The binder, a nanobody, covered a surface of the bacterial anti-sigma F factor antagonist formed mainly by β-strands. Hydrophobic and aromatic side chains on these strands lay beside polar, often acidic loops and a short stretch of helix.

Target sequence: MKYEVQENCLTIFLPGELDHHNAEEIRKRSDYLIDQNHIRYVIFDFTDTTFMDSSGIGVIMGRYKRIYMLGGEVCAVHTSERMKKILTMSGVTRIMQIYEEDR

Starting nanobody: QVQLQESGGGLVQPGGSLRLSCAASGFTLSDHIMNWVRQAPEKGLEWVSAIFGAAGITYYKDSVKGRFTVSRDNAKNTLYLQMNSLKPEDAAQYYCAKPEIAEDGLSLYRGQGTQVTVSS

Computed backbone of the complex, before any changes:
């Protein structure tokens, strides 16, 4: 799982399975990076992600809430149709832009 | 008042190039995630590219990666899309878009667009 910081932007390269096994690490590591680098923009990169459960949704929503409190913006990129459907059904699409892959 | 005005579209042969411009007023481009989106006849709105953050981090739809380059000129508050190696499937109305966040959800404000036509 990889993180990339450029100025005030943090990209989180999500794992293949976003679940309780990695949720706490993502939360802790992103909290540190957000504070250390004064992050205002978070990008969730779904390139490798094929599975996501409620713990994964919770991580995404927790990062959104933190960035929202700082006056920033978040988005999701490279989502599959399946991931987009999960994000839509869980209400995530109401609060962030989702950019899907080609068909 | 927020306004976006796209320009630079036209007719080009396959393999050709165009540079689209989006003049923004009423807000600062670098404060937002700015997008290029497009719409072909009988198709939905399709995301093409985004640029955001102070560093100008960019993302591209896979089918345009390596051919299109998004950029901006903060002094002119203008967003650009350089399109090279154009293909017939790139023909569409192109829009730049700004996110608008309200308490009840996210929406994308876009201009009137500029038409790109690719034909032999």
């Amino acid at each position: 799982m990889k993180y990339e910081v450029q100025e005030n932007c943090l990209t989180i390269f999500l794992p293949g399975e976003l679940d309780h096994h990695n949720a706490e690490e993502i939360r802790k590591r992103s909290d540190y990076l957000i504070d250390q680098n004064h992050i205002r923009y978070v990008i969730f990169d779904f390139t490798d992600t094929t599975f996501m459960d409620s713990s994964g949704i919770g991580v995404i929503m927790g990062r959104y809430k933190r960035i929202y409190m700082l006056g920033g913006e978040v988005c999701a990129v490279h989502t599959s149709e399946r991931m987009k459907k999960i994000l839509t059904m869980s209400g995530v699409t109401r609060i962030m832009q989702i950019y899907e892959e080609d068909r | 008042q927020v306004q976006l005005q796209e320009s630079g579209g036209g007719l080009v042969q396959p393999g050709g190039s165009l540079r689209l411009s989006c003049a923004a007023s009423g807000f600062t481009l670098s404060d937002h995630i700015m997008n290029w989106v497009r719409q072909a006849p009988e198709k939905g709105l399709e995301w093409v590219s985004a640029i955001f953050g102070a560093a100008g981090i960019t993302y591209y739809k896979d089918s345009v990666k390596g051919r299109f380059t998004v950029s901006r000129d903060n002094a002119k508050n203008t967003l650009y899309l350089q399109m090279n190696s154009l293909k017939p499937e790139d023909a569409a109305q192109y829009y730049c878009a700004k996110p608008e966040i309200a308490e009840d959800g996210l929406s994308l404000y876009r201009g009137q667009g500029t038409q790109v036509t690719v034909s032999s």

All structures and binding effects described here were computed, and confirming them would take experiments. Each mutant was built on the best design so far, the incumbent, and compared with it. Mutations always refer to the binder, and residues are numbered sequentially along each chain, not by an antibody scheme.

## Leu108→Ile

Leu108, in CDR3, rested against target Gln97. Replacing it with isoleucine was predicted to impair binding. The mutant could not be placed reliably on the target, so its contacts were unknown. Moving the branch closer to the backbone may have spoiled the fit.

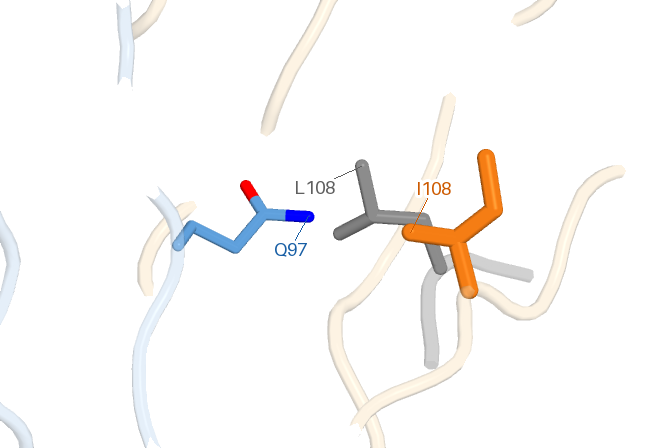
Leu108→Ile beside target Gln97, with the old side chain in gray, the new one in orange and the target in blue. Only one of the repeated predictions is pictured each time, with dashes for its possible hydrogen bonds; the text follows the consensus of the predictions, so the two can differ.

## Asn35→Leu

Asn35, in CDR1, lay against target Tyr99 and hydrogen-bonded to it. Computed binding went down with leucine, and the modelled binding mode was uncertain. Leucine is similar in size but has no polar group, suggesting that the hydrogen bond mattered.

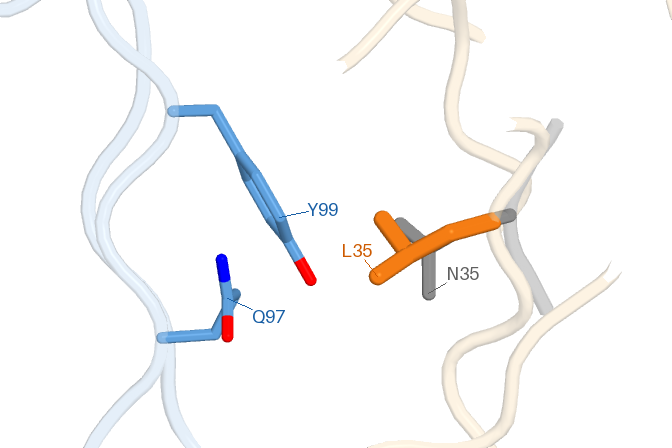
Asn35→Leu with target Gln97 and Tyr99.

## Asn35→Trp

The same partner of target Tyr99 was next changed to tryptophan. This was predicted to be deleterious, again without a dependable pose, and the starting design remained the incumbent. Tryptophan can donate a hydrogen bond, but was probably too bulky to stand in for asparagine.

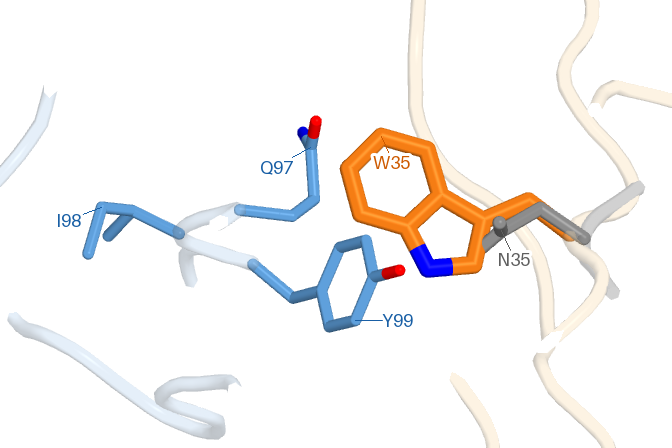
Asn35→Trp, overlaid on the earlier design's pose, with target Gln97, Ile98 and Tyr99.

## Ala54→Ser

Ala54, in CDR2, touched target Glu7 and formed a backbone hydrogen bond with target Asn8. Serine was predicted to improve binding, and this mutant became the incumbent. Ser54 hydrogen-bonded to both residues, so a hydroxyl that added little bulk appeared to suit this polar loop.

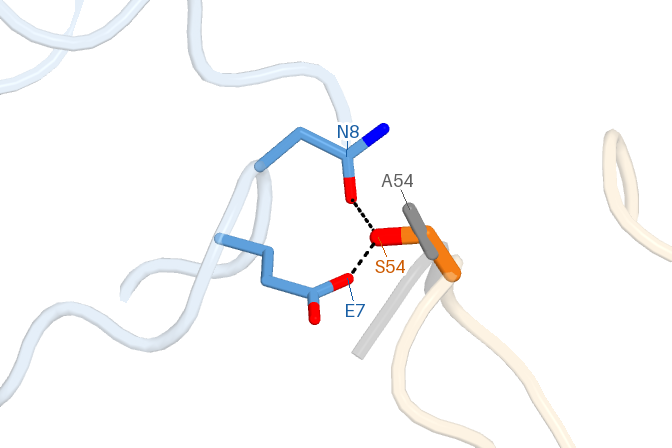
Ala54→Ser with target Glu7 and Asn8.

## Asp31→Phe + Ser54→Asn

This pair altered Asp31 in CDR1, which made a backbone hydrogen bond to target Tyr41, and Ser54, which bonded to target Glu7 and Asn8. Together the mutations were predicted to impair binding. No trustworthy model of the complex emerged, and the loss could not be assigned to either one.

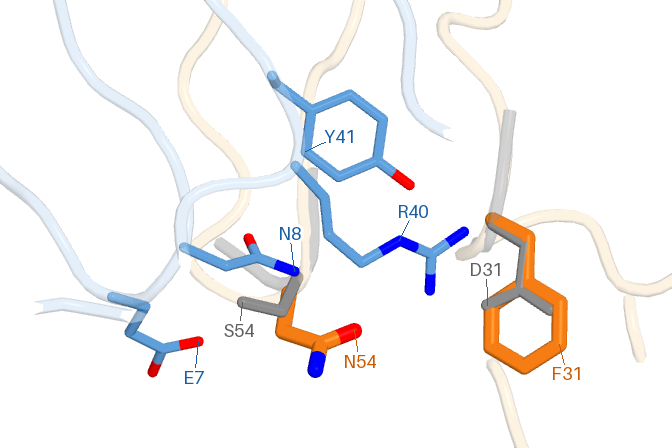
Asp31→Phe + Ser54→Asn with target Glu7, Asn8, Arg40 and Tyr41.

## Asp31→Ile

Asp31, with its backbone link to target Tyr41, was then changed alone to isoleucine. Computed binding fell, and the nanobody's placement was unresolved. A backbone contact does not readily explain a side-chain preference, although a hydrophobic, β-branched residue may have been ill suited to this loop.

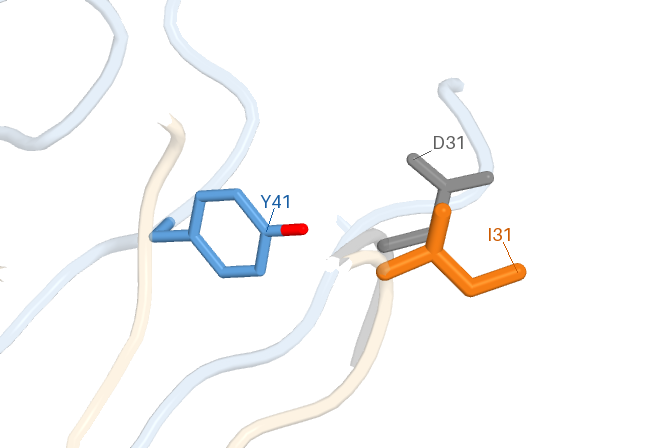
Asp31→Ile with target Tyr41.

## Asp31→Gln + Ala50→Phe

Glutamine replaced Asp31 beside target Tyr41, while phenylalanine replaced Ala50, a CDR2 residue touching target Tyr99. The combination was predicted to be beneficial, and both mutations were carried forward. Gln31 kept the backbone hydrogen bond, and Phe50 reached target Val77 as well as Tyr99, although binder Ala55 lost its backbone bond to target Glu7. Fuller hydrophobic packing was a plausible cause, but this mutant did not separate the two mutations.

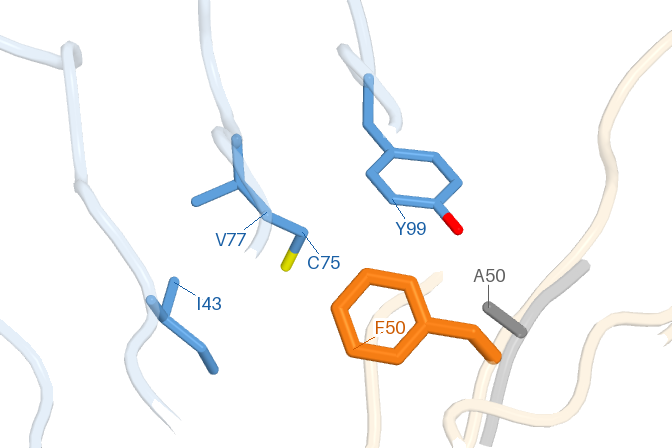
Ala50→Phe with target Ile43, Cys75, Val77 and Tyr99.

## Pro99→Leu

The binder's Pro99, in CDR3, only grazed target Glu73 and Gln97. Leucine was predicted to be strongly deleterious. It packed against Gln97, and binder Lys61 gained contact with target Asp102, so the contacts did not explain the loss. A larger nonpolar group may have been costly among polar neighbors.

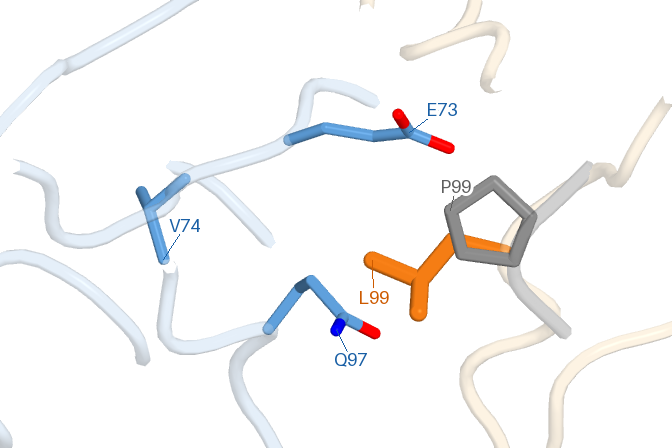
Pro99→Leu with target Glu73, Val74 and Gln97.

## Gly53→Ala + Leu106→Tyr

Gly53, in CDR2, lightly brushed target Asn8, Cys9 and Tyr41. Leu106, in CDR3, lay against target Arg94, Met96 and Gln97 and shared a backbone-to-backbone hydrogen bond with Arg94. Changing them to alanine and tyrosine lowered computed binding.

Ala53 packed against Tyr41, while Tyr106 kept the backbone bond and the Met96 contact but traded packing on Arg94 and Gln97 for target Ile95. Target Glu7 lost its hydrogen bond to binder Ser54 and its packing with binder Ala55. Either a disturbed CDR2 or the altered CDR3 packing could have been responsible.

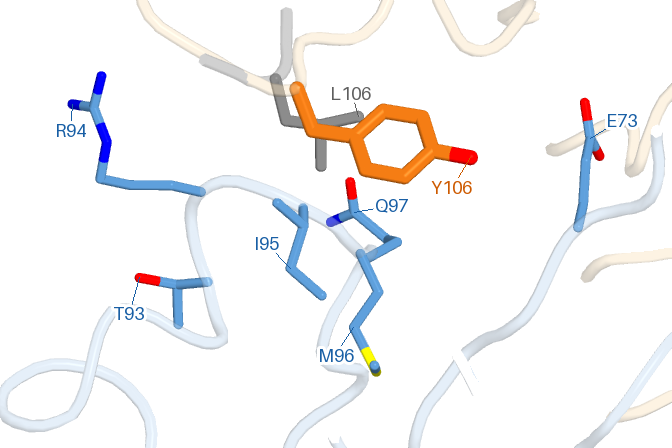
Leu106→Tyr with target Arg94, Ile95, Met96 and Gln97 among the residues drawn.

## Ile57→His

Ile57, in CDR2, sat against target Gln6 and Cys9. Histidine was predicted to impair binding, even though it retained both contacts and added a hydrogen bond to Gln6. The contacts gave no clear cause, but the new bond may not have repaid the cost of removing water from a polar ring.

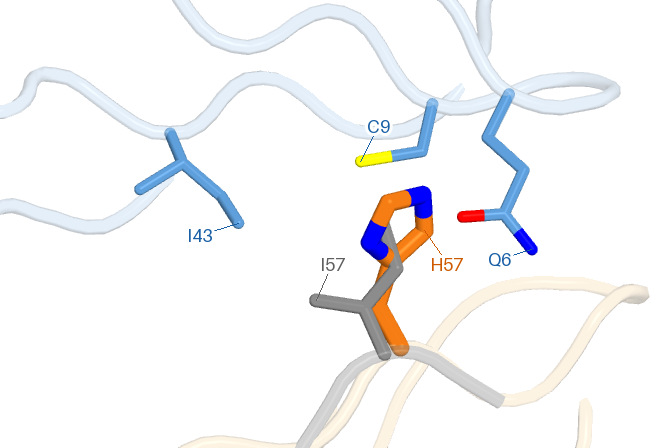
Ile57→His with target Gln6, Cys9 and Ile43.

## Phe52→Ile

Phe52, in CDR2, contacted target Cys9, Tyr41 and Ile43. With isoleucine, computed binding went up sharply, giving a new incumbent. Ile52 touched the same residues, and binder Ala55 lost contact with target Gln6, so new partners did not account for the gain. The smaller aliphatic side chain may have fitted this hydrophobic patch with less strain.

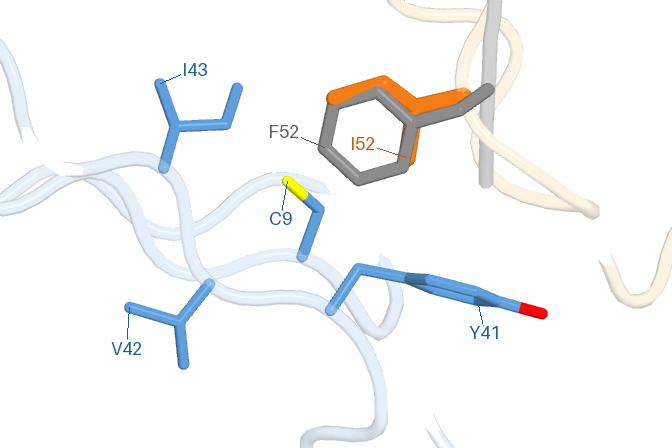
Phe52→Ile with target Cys9, Tyr41, Val42 and Ile43.

## Phe50→Tyr

In the incumbent, Phe50 covered target Cys75, Val77 and Tyr99. Tyrosine was predicted to impair binding severely. Its ring still met Val77 and Tyr99 but no longer packed against Cys75. This largely nonpolar site probably had no room or suitable partner for the added hydroxyl.

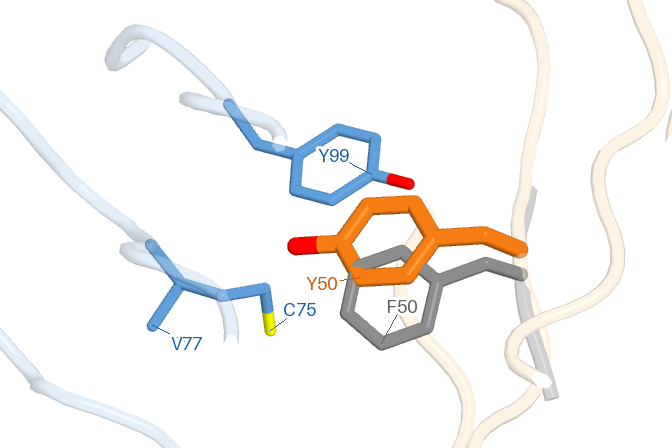
Phe50→Tyr with target Cys75, Val77 and Tyr99.

## Pro99→Asn

Binder Pro99, now in only marginal contact with target Glu73, was changed to asparagine. The mutation was predicted to be beneficial and was retained. Asn99 packed against target Gln97 and hydrogen-bonded to it, which may explain why it fared better than the similarly sized leucine.

Elsewhere in the binder, Trp47 gained a hydrogen bond to the backbone of target Glu100, Ser54 gained a backbone bond to target Asn8, and Ala55 again touched target Gln6. His32 lost its hydrogen bond and packing with target Glu73. The benefit may therefore have involved a wider adjustment of the interface.

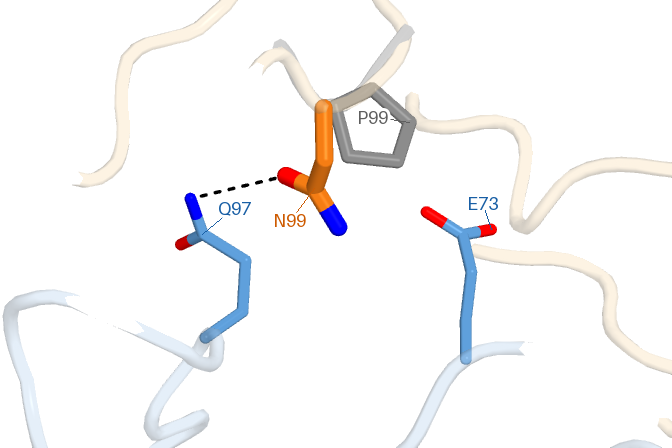
Pro99→Asn with target Glu73 and Gln97.

## Ile57→Arg

Ile57, still against target Gln6 and Cys9, was replaced by arginine. The change was predicted to be neutral, and the incumbent stood. Arg57 formed a salt bridge with target Glu4 and a hydrogen bond with Gln6, while binder Ile52 picked up contact with Cys9. These gains apparently just offset the lost packing of Ile57.

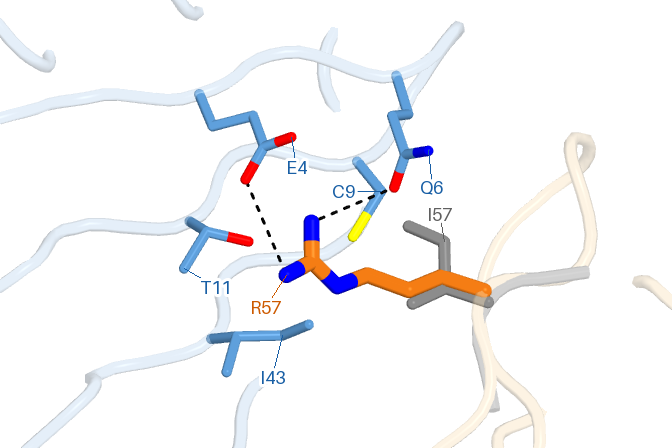
Ile57→Arg with target Glu4, Gln6, Cys9, Thr11 and Ile43.

## Ser54→Phe

Ser54 hydrogen-bonded to target Glu7 and Asn8. Computed binding dropped when phenylalanine took its place. Only the backbone bond to Asn8 survived, consistent with a useful role for the serine hydroxyl.

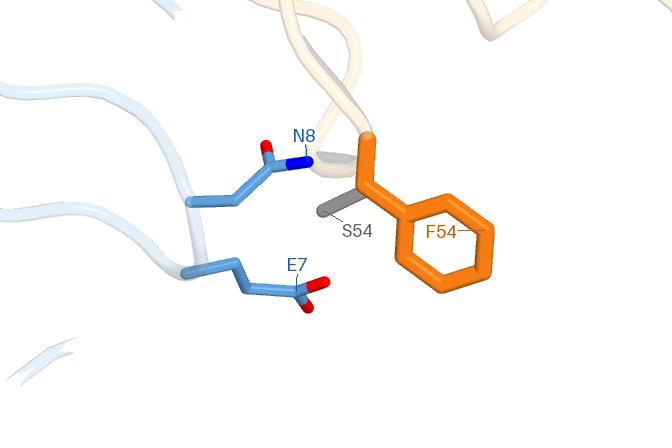
Ser54→Phe with target Glu7 and Asn8.

## Phe50→Ala

Phe50, spanning target Cys75, Val77 and Tyr99, was returned to alanine with Gln31 left in place. This was predicted to be strongly deleterious. Ala50 reached only Tyr99, and the backbone bonds linking binder Trp47 to target Glu100 and binder Ser54 to target Asn8 disappeared. New contacts from binder Ile57 to target Ile43 and binder Tyr59 to target His78 did not compensate. The reversal isolated the value of Phe50 in this background, probably as a filler of hydrophobic space.

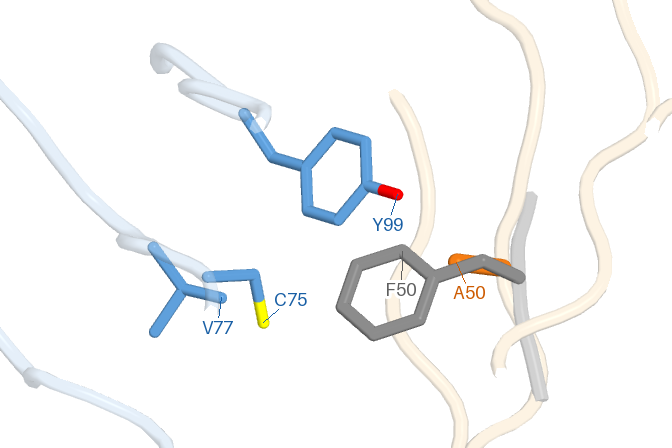
Phe50→Ala with target Cys75, Val77 and Tyr99.

## Ile33→Thr

Ile33, in CDR1, packed against target Glu73 and Cys75 and made a backbone hydrogen bond to Glu73. Threonine was predicted to impair binding. It kept that bond and added another to Glu73, but gave up the packing. The hydrogen bonds from binder Trp47 to target Glu100 and binder Asn99 to target Gln97 were also lost. Nonpolar bulk seemed more valuable here than an extra polar contact.

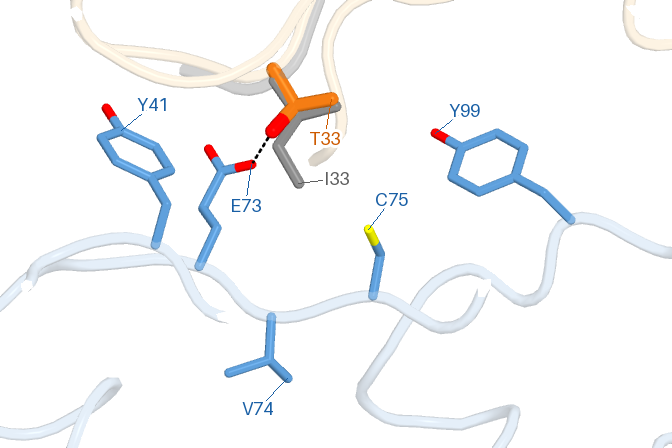
Ile33→Thr with target Tyr41, Glu73, Val74, Cys75 and Tyr99.

## Final design and target preferences

The best design was the incumbent established by Pro99→Asn. It carried Asp31→Gln + Ala50→Phe + Phe52→Ile + Ala54→Ser + Pro99→Asn, had a confidently modelled interface, and was predicted to bind far better than the starting nanobody.

Final sequence: QVQLQESGGGLVQPGGSLRLSCAASGFTLSQHIMNWVRQAPEKGLEWVSFIIGSAGITYYKDSVKGRFTVSRDNAKNTLYLQMNSLKPEDAAQYYCAKNEIAEDGLSLYRGQGTQVTVSS

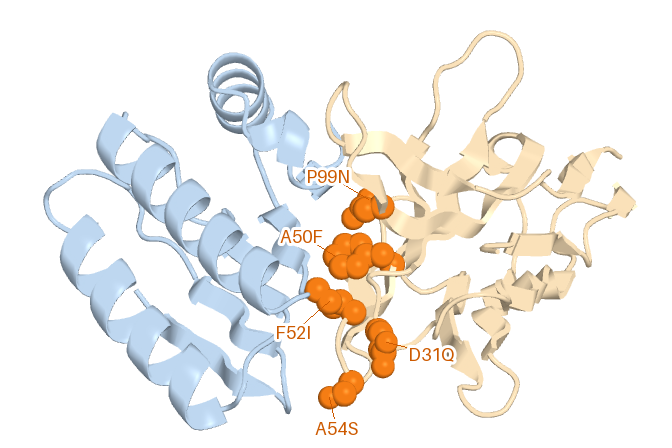
The final complex, with the target in pale blue, the binder in pale orange and side chains that differ from the start as orange spheres.

Over the target's strands, the predictions favored closely fitted hydrophobic side chains: binder Phe50 on Cys75, Val77 and Tyr99, binder Ile52 on Tyr41 and Ile43, and binder Ile33 on Glu73 and Cys75. The preferred size depended on the site, with an aromatic ring at position 50 and a smaller branched chain at 52.

Around this core, they favored compact hydrogen-bonding residues: Ser54 for target Glu7 and Asn8, Asn35 for target Tyr99, and Asn99 for target Gln97. The best design also retained Leu108, and Leu106 with its backbone bond to target Arg94. Binder position 57 accepted isoleucine or arginine, and Gln31 was compatible with the interface, though its own contribution was unknown.

The predictions argued against a hydroxyl or a missing ring at binder position 50, threonine at 33, histidine at 57, isoleucine at 31 or 108, and the hydrophobic replacements tried at 35, 54 and 99. An added hydrogen bond did not by itself ensure better computed binding, particularly where it came at the expense of packing.